Antibody variants against a DUF2521 domain-containing protein

Our target, a DUF2521 domain-containing protein from Bacillales or one domain of it: MGIVMDFREKQRHKQLDSERRALQDLSFTKIEESVHSYFDQYLALVPAAGATGKEMCAEYALESFLLGSSMGRFGFYGEEMGKAFERSKIEFYALLDDFFDFWLFWGSDQESLSELQDVCRKYLYSWWTEGFNASLKRWRLKLH

Our starting antibody Fv: VH: QVQLQESGPGLVKPSQTLSLTCSFSGFSYSVSVMSFGWIRQPSGKGLEWLAYIYTLGNELYNPSLKSRLTISKDTSKNQVSLKITSVTAADTAVYFCARRRIGKLDYWGQGTLVTVSS VL: DIQMTQSTSSLSASVGDRVTITCRASQRIKNYLAWYQQKPGKAVKLLIYYASSLQSGVPSRFSGSGSGTDYTLTISSLQQEDFATYFCQQGSFPDYTFGQGTKLEIK

The predicted pose of the binder on its target:
């Protein structure tokens, strides 16, 4: 009884420490630049989204970065990045669907829906890749 | 170990401003990139969200309390704060801070009791 | 605003029982449904997020399901430590409303 609860508490703390280490590789400035690079034209078309829209873009970048970071050890053990991505594919596309639905909530233009969805996918994949590579580098340095 | 710790006055008189802080112990977190929320629970009642502060510093308030609430981050102290102005007995509750991720409050403090009484 | 309704305020059950707790949103929500456990004197714990994803460190006997407006939390074989109050929450912008809570009590 107590041993099981202590183990679960330890797992929670290990997860938080892993996230802390991953987030050390993340640049606040780089997130802002990425949001502007991918979404400035779309944010201009949906003024109601405003600062909140930028916040959502940043939060989805964080989630995708952490997802990619969780796959970095498989790259260290020899998997190609594309194969490692397949391990997280269901979670990645669920995140993309949720992110795209956020834009639909703000009433985006019907003519640009497929283009916007592809922009969202590229944005999230860029952050998945950043997380994966940062984590892979950390694993190589620890064991090398 | 990692913990969020709420700190507050315990007792506040009606019409005063309630000030709360949330700080991290156990390891360094940078509040500048993280999102946080404040939630309260009056005795014997449910949970009520009060305010969130997002990754880039924008704030969202529960509309029922918006005019009385202020949330902020202090990056130099690694703290998140909440103020509630013009308190009444209805503001007596346990106050929680929590780390926010998309769709979840994944790590909560233990809570701090605030009593509003003459 | 989105209201979250837990129609049952209290449930009685025995160790080993399968228990289901329900939560209904006043309008469709996009799987941003979370479940929390609260015990007296302990920090609130996240159990389930995105309707069905199990939080790290949570026992596998907990599961979540649902979509649209109707969501459930299931405990497949109730343990002594599971007697607590359970809250659902709509966890997406702009309204982060909790359900009223369901207290799970020993029979």
């Amino acid at each position: 009884m107590g041993i099981v609860m202590d183990f679960r508490e330890k797992q929670r703390h290990k997860q938080l420490d892993s996230e802390r280490r991953a987030l050390q590789d993340l640049s606040f400035t780089k997130i802002e630049e990425s949001v502007h690079s991918y979404f400035d034209q779309y944010l201009a078309l949906v003024p109601a989204a405003g600062a909140t829209g930028k916040e959502m873009c940043a939060e989805y970048a964080l989630e995708s970065f952490l997802l990619g970071s969780s796959m970095g050890r498989f790259g260290f053990y020899g998997e190609e990045m594309g194969k490692a991505f397949e391990r997280s594919k269901i979670e990645f596309y669920a995140l993309l669907d949720d992110f795209f639905d956020f834009w639909l909530f703000w009433g985006s233009d019907q003519e640009s829906l497929s283009e916007l969805q592809d922009v969202c996918r590229k944005y999230l994949y860029s952050w998945w890749t950043e997380g994966f590579n940062a984590s892979l580098k950390r694993w190589r340095l620890k064991l090398h | 170990q990692v913990q969020l710790q709420e700190s507050g006055p315990g007792l506040v008189k009606p019409s005063q401003t309630l000030s709360l802080t949330c700080s991290f112990s156990g390891f360094s977190y940078s509040v500048s990139v993280m999102s946080f929320g404040w939630i309260r629970q009056p005795s014997g009642k449910g949970l009520e969200w009060l305010a969130y502060i997002y990754t880039l510093g924008n704030e969202l308030y529960n509309p029922s309390l918006k005019s009385r609430l202020t949330i902020s981050k202090d990056t130099s102290k690694n703290q998140v704060s909440l103020k509630i102005t013009s308190v009444t007995a209805a503001d007596t509750a346990v106050y929680f801070c929590a780390r926010r991720r998309i769709g979840k409050l994944d790590y909560w403090g233990q809570g701090t009791l605030v009593t509003v009484s003459s | 605003d989105i209201q979250m309704t837990q129609s049952t305020s209290s449930l009685s059950a025995s160790v080993g029982d399968r228990v289901t707790i329900t939560c209904r949103a006043s309008q469709r929500i996009k799987n941003y449904l979370a479940w929390y456990q609260q015990k007296p004197g302990k920090a609130v714990k996240l159990l389930i997020y995105y309707a069905s994803s199990l939080q790290s460190g949570v026992p596998s006997r907990f599961s979540g399901s649902g979509s649209g407006t109707d969501y459930t939390l299931t405990i497949s074989s109730l343990q002594q430590e599971d007697f607590a109050t359970y809250f659902c929450q709509q966890g997406s912008f702009p309204d982060y409303t909790f359900g009223q809570g369901t207290k799970l009590e020993i029979k």

The site is helical and largely acidic. Heavy-chain CDR3 meets the target's E19, E59 and E63, CDR2 lies against E55 and F28, and the light chain reaches from D97 to W106. Antibody residues carry H: or L: for heavy or light chain, target residues have no prefix, and numbering runs sequentially along each chain. Every structure here is predicted, and every binding outcome is computed from those structures rather than measured.

1. We begin with H:S35G/L:Y50R/L:S56G. H:S35 grazes E59, L:S56 grazes Q11, R12 and Q15, and L:Y50 has no lasting contact. Predicted affinity is about level, so the start remains the current lead. Neither glycine holds a contact, L:R50 forms a salt bridge with D98, and H:Q1 loses its hydrogen bond to H13. These changes may offset one another.

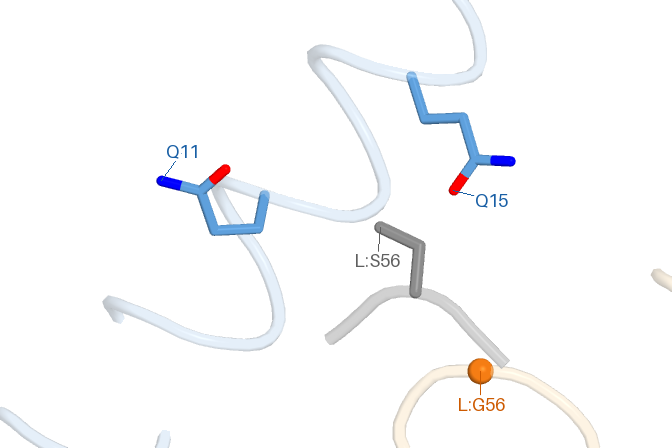
L:S56G, with the old side chain gray, the new residue orange, and target residues Q11 and Q15 blue. Here and below, any dashes link polar atoms that lie close in one sampled model; the description keeps to bonds found in a majority of the models.

2. Next comes H:R101K/L:F93R, in the CDR3 loops. H:R101 forms salt bridges with E19 and E63, while L:F93 rests against T52, F105 and W106. According to the model, the pair decreases binding, and we leave it behind. Lysine keeps only E63, and arginine only W106. Losing either the broad guanidinium group or the aromatic ring could be responsible.

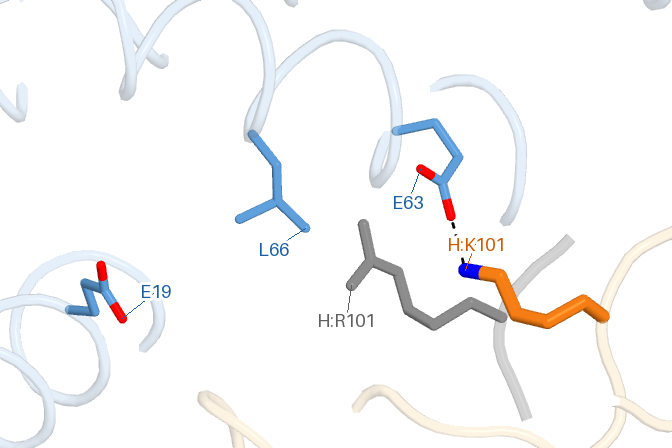
H:R101K beside target residues E19, E63 and L66.

3. H:Y29F removes the hydroxyl from a CDR1 tyrosine that brushes L16 and E19. Built into the current lead, it preserves predicted binding and is not adopted. Phenylalanine settles against L16, suggesting that the hydroxyl contributes little.

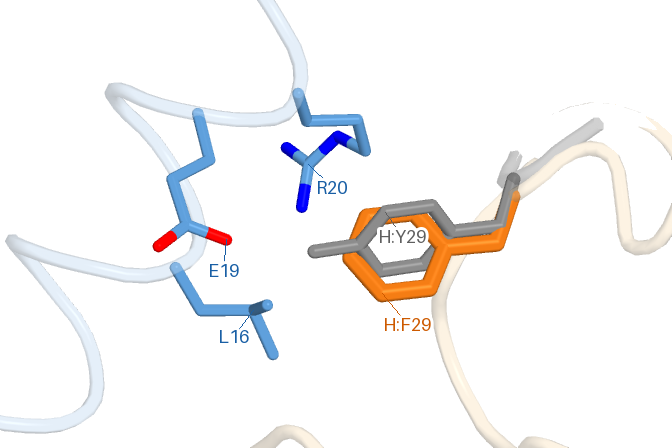
H:Y29F with target residues L16, E19 and R20.

4. Now consider H:S35E/H:T55W/H:L56N. H:S35 grazes E59. In CDR2, H:T55 and H:L56 make backbone hydrogen bonds to E55, and the leucine lies among F28, K54, E55 and A58. The combination is a large loss for predicted binding and is dropped. No reliable pose emerges, so we can only speculate about charge repulsion, crowding or lost hydrophobic packing.

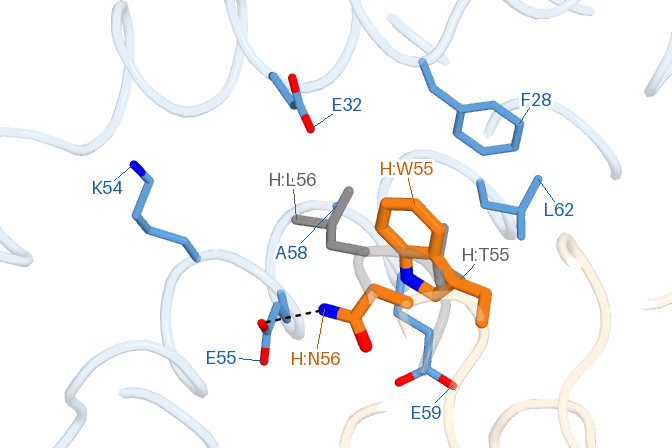
H:T55W/H:L56N with target residues including F28, E55, A58 and E59.

5. H:T55G/H:I102A shrinks that same threonine and a CDR3 isoleucine lying against E59, Y60 and E63. Predicted affinity falls, and the current lead stands. Glycine loses the bond to E55. Alanine gains backbone hydrogen bonds to E59 and E63 but gives up Y60. A looser loop or reduced packing may explain the cost.

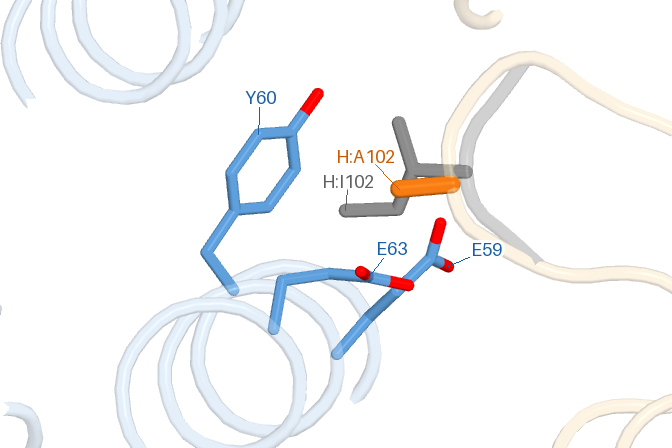
H:I102A with target residues E59, Y60 and E63.

6. In light-chain CDR1, L:Y32H replaces a tyrosine that hydrogen-bonds to Y60 and leans on D98. The model predicts increased binding, and this design becomes the current lead. Histidine hydrogen-bonds to the backbone of A94 and contacts A94 and D98. The pose shifts too, so the smaller ring may let the whole antibody seat better.

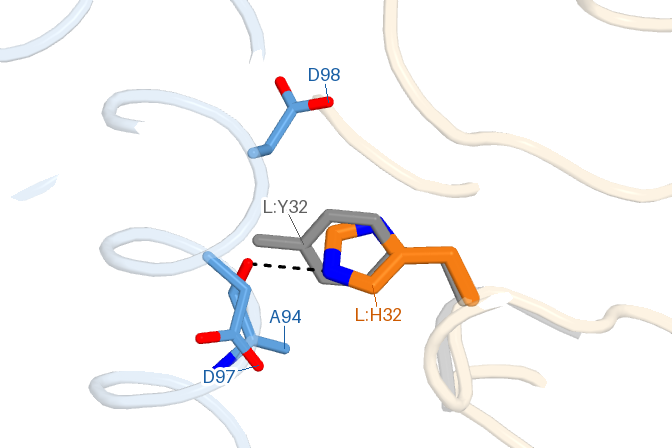
L:Y32H near target residues A94, D97 and D98, with the old binder overlaid on the new pose.

7. H:S28Y enlarges a CDR1 serine that just reaches R20. Introduced into the current lead, it leaves modelled binding about the same and is set aside. The tyrosine finds no stable partner, which probably explains why, although H:Y107 gains contacts with R12 and L16.

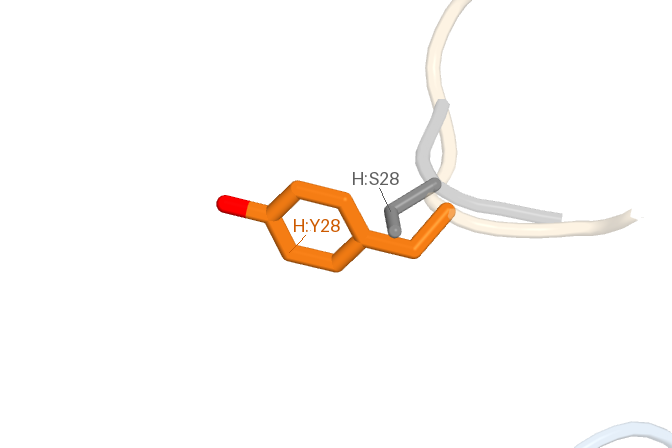
H:S28Y, with no target residue close enough to draw.

8. In H:S28W/H:Y29R/H:T55Y, the old serine skims R20, the tyrosine lies against L16 and R20, and the threonine touches L62 and makes a backbone hydrogen bond to E59. This is a large loss for computed binding, so none carries forward. H:W28 meets L16 and H:Y55 adds E63 and L66, while H:R29 only grazes R20. Trading aromatic packing for a positive charge near R20 may hurt, but we cannot separate the mutations.

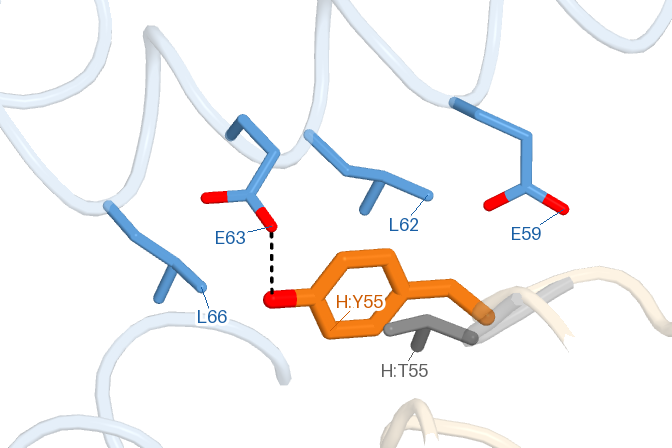
H:T55Y among target residues E59, L62, E63 and L66.

9. H:N58T changes a CDR2 asparagine resting on E55. Predicted affinity is roughly at parity, and we keep the current lead. Threonine hydrogen-bonds to E55 and touches M56, so one small polar residue seems to serve about as well as the other.

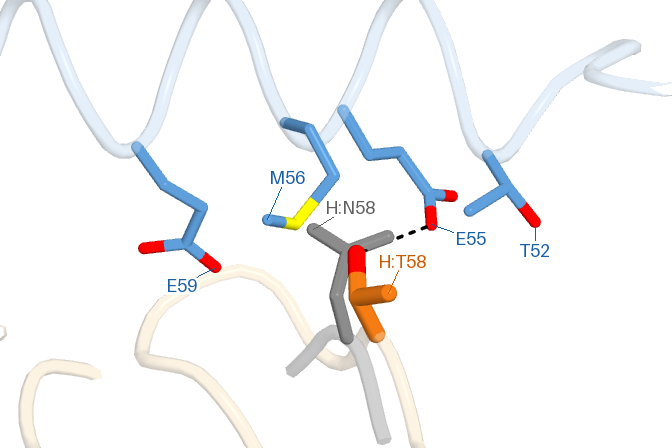
H:N58T with target residues T52, E55, M56 and E59.

10. Take H:Y54N/H:R101S/L:K30L. H:Y54 contacts M56 and E59; H:R101 bridges E19 and E63 and touches L66; L:K30 touches D97 and pairs with D101. In the model, binding decreases, and the design is dropped. The pose shifts, with asparagine hydrogen-bonding to E55, serine scarcely reaching E63, and leucine lying on D101 and F105. The lost salt bridges are a plausible cause.

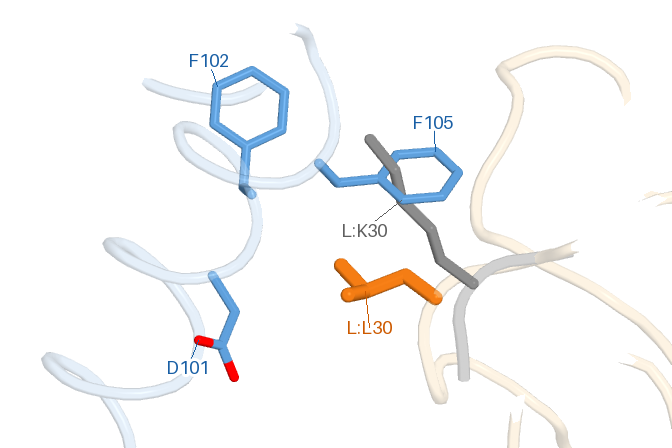
L:K30L near target residues D101, F102 and F105, with the old binder overlaid on the new pose.

11. We turn to H:D106E/L:Y49H/L:Y50N. H:D106 brushes R12 and Q15, framework residue L:Y49 hydrogen-bonds to E91, and L:Y50 contacts E91 and A94. Placed in the current lead, these mutations preserve predicted binding and are not kept. Both light-chain positions disengage, and glutamate approaches the like-charged E19. New heavy-chain contacts with F28 and E55 in the shifted pose may compensate.

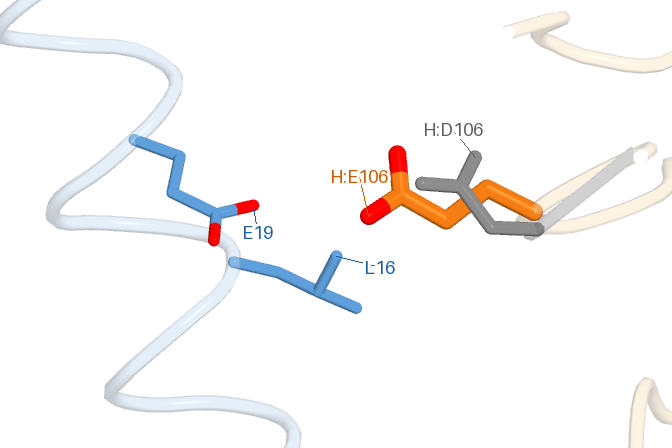
H:D106E near target residues L16 and E19, with the old binder overlaid on the new pose.

12. H:S28Y/H:T55L revisits the serine skimming R20 and the threonine contacting E59 and L62. The pair is a gain for predicted binding and joins L:Y32H in the current lead. As the pose shifts, leucine nestles among F28, A58, E59 and L62, with a backbone hydrogen bond to E55. H:Y28 has no lasting contact and is neutral alone, so leucine's hydrophobic packing is the likely reason.

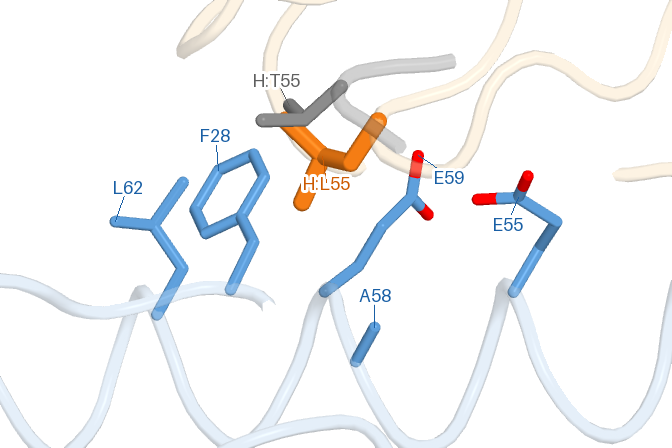
H:T55L among target residues F28, E55, A58, E59 and L62, with the old binder overlaid on the new pose.

13. H:L55D/H:I102L replaces that leucine, along with the isoleucine against E59, Y60 and E63. Predicted affinity drops, and neither mutation stays. Aspartate keeps F28 and the E55 bond but loses its other packing, while H:L102 loses E59. An acid probably suits this hydrophobic, glutamate-lined patch poorly, though either mutation could contribute.

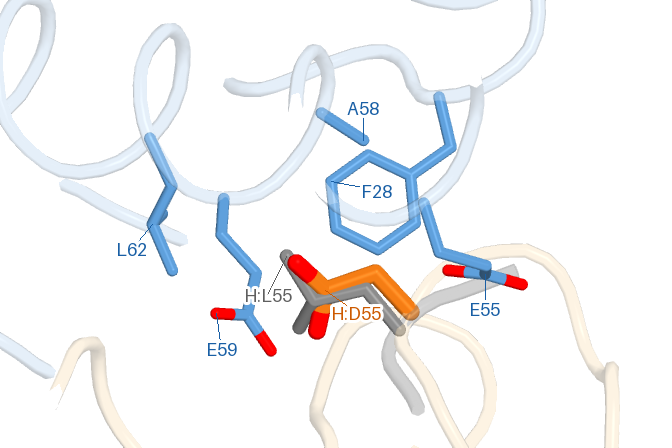
H:L55D with target residues F28, E55, A58, E59 and L62.

14. With H:L55K/H:N58F/L:F93M, we exchange the leucine by F28 and L62, the asparagine bonded to E55, and the phenylalanine on T52 and W106. According to the model, binding is essentially unaffected, so the current lead holds. The pose, however, is different. Lysine bridges E19 and E63, H:F58 contacts T52, M56, E59 and F102, and methionine meets D101, F102 and F105. Apparently one set of contacts substitutes for another.

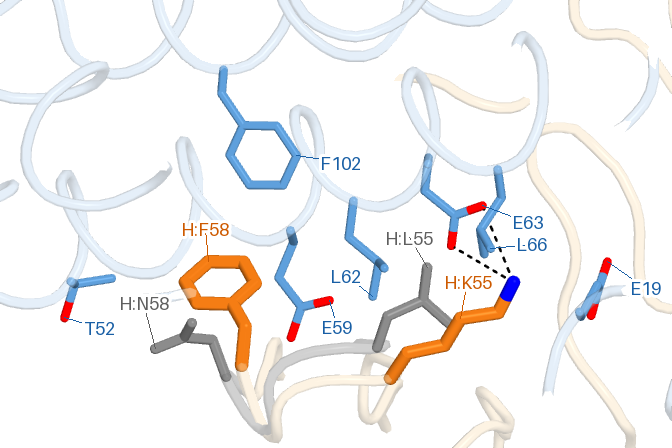
H:L55K/H:N58F near target residues including E19, E59, E63 and F102, with the old binder overlaid on the new pose.

15. In H:F27H/H:Y29F/L:G91Y, both old heavy-chain rings touch R20, H:F27 also meets D17, and L:G91 has no stable partner. Built into the current lead, the mutations tighten predicted binding and are all kept. Histidine only skims R20, H:F29 rests on L16, and L:Y91 reaches F102. Neighbouring H:Y28 now lies along H13, L16 and D17. Added aromatic packing may explain the gain, but no single mutation can claim it.

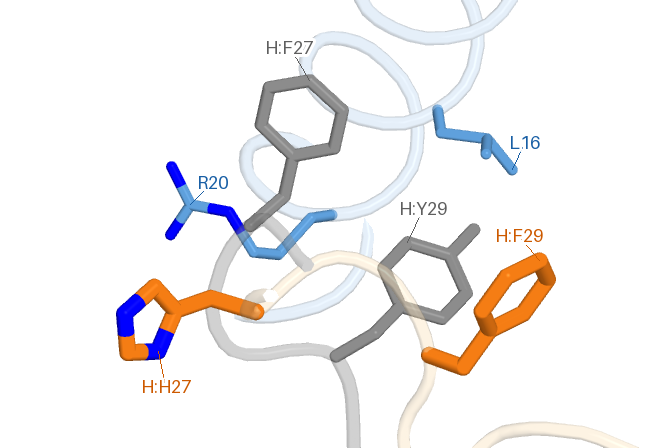
H:F27H/H:Y29F near target residues L16 and R20, with the old binder overlaid on the new pose.

The best design overall carries H:F27H/H:S28Y/H:Y29F/H:T55L/L:Y32H/L:G91Y. Its interface is modelled confidently, and its predicted binding ranks far above the start.

Its sequence: VH: QVQLQESGPGLVKPSQTLSLTCSFSGHYFSVSVMSFGWIRQPSGKGLEWLAYIYLLGNELYNPSLKSRLTISKDTSKNQVSLKITSVTAADTAVYFCARRRIGKLDYWGQGTLVTVSS VL: DIQMTQSTSSLSASVGDRVTITCRASQRIKNHLAWYQQKPGKAVKLLIYYASSLQSGVPSRFSGSGSGTDYTLTISSLQQEDFATYFCQQYSFPDYTFGQGTKLEIK

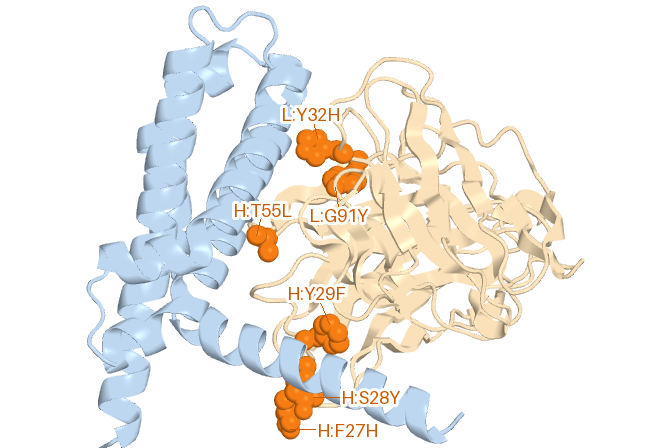
The final complex, with the target pale blue, the binder pale orange, and side chains that differ from the start as orange spheres.

So what does this target want? The predictions favor positive charge facing its glutamates, with H:R99, H:R100 and H:R101 engaging E19, E59 and E63, and H:I102 packed alongside against Y60. They favor leucines at H:55 and H:56 around F28, in a loop that holds E55 through backbone hydrogen bonds. On the flanks, the favored design uses rings: H:Y28 and H:F29 on L16, L:Y91 on F102, L:F93 on W106, and the compact, polar L:H32 bonded to D98.

The predictions discourage shortening H:R101, replacing H:I102, or placing arginine at H:29 or asparagine at H:56. They also disfavor glycine, aspartate or a bulky aromatic at H:55, although lysine is tolerated there in another pose. Each warning comes from combined mutations, so treat it as a caution about that position rather than proof.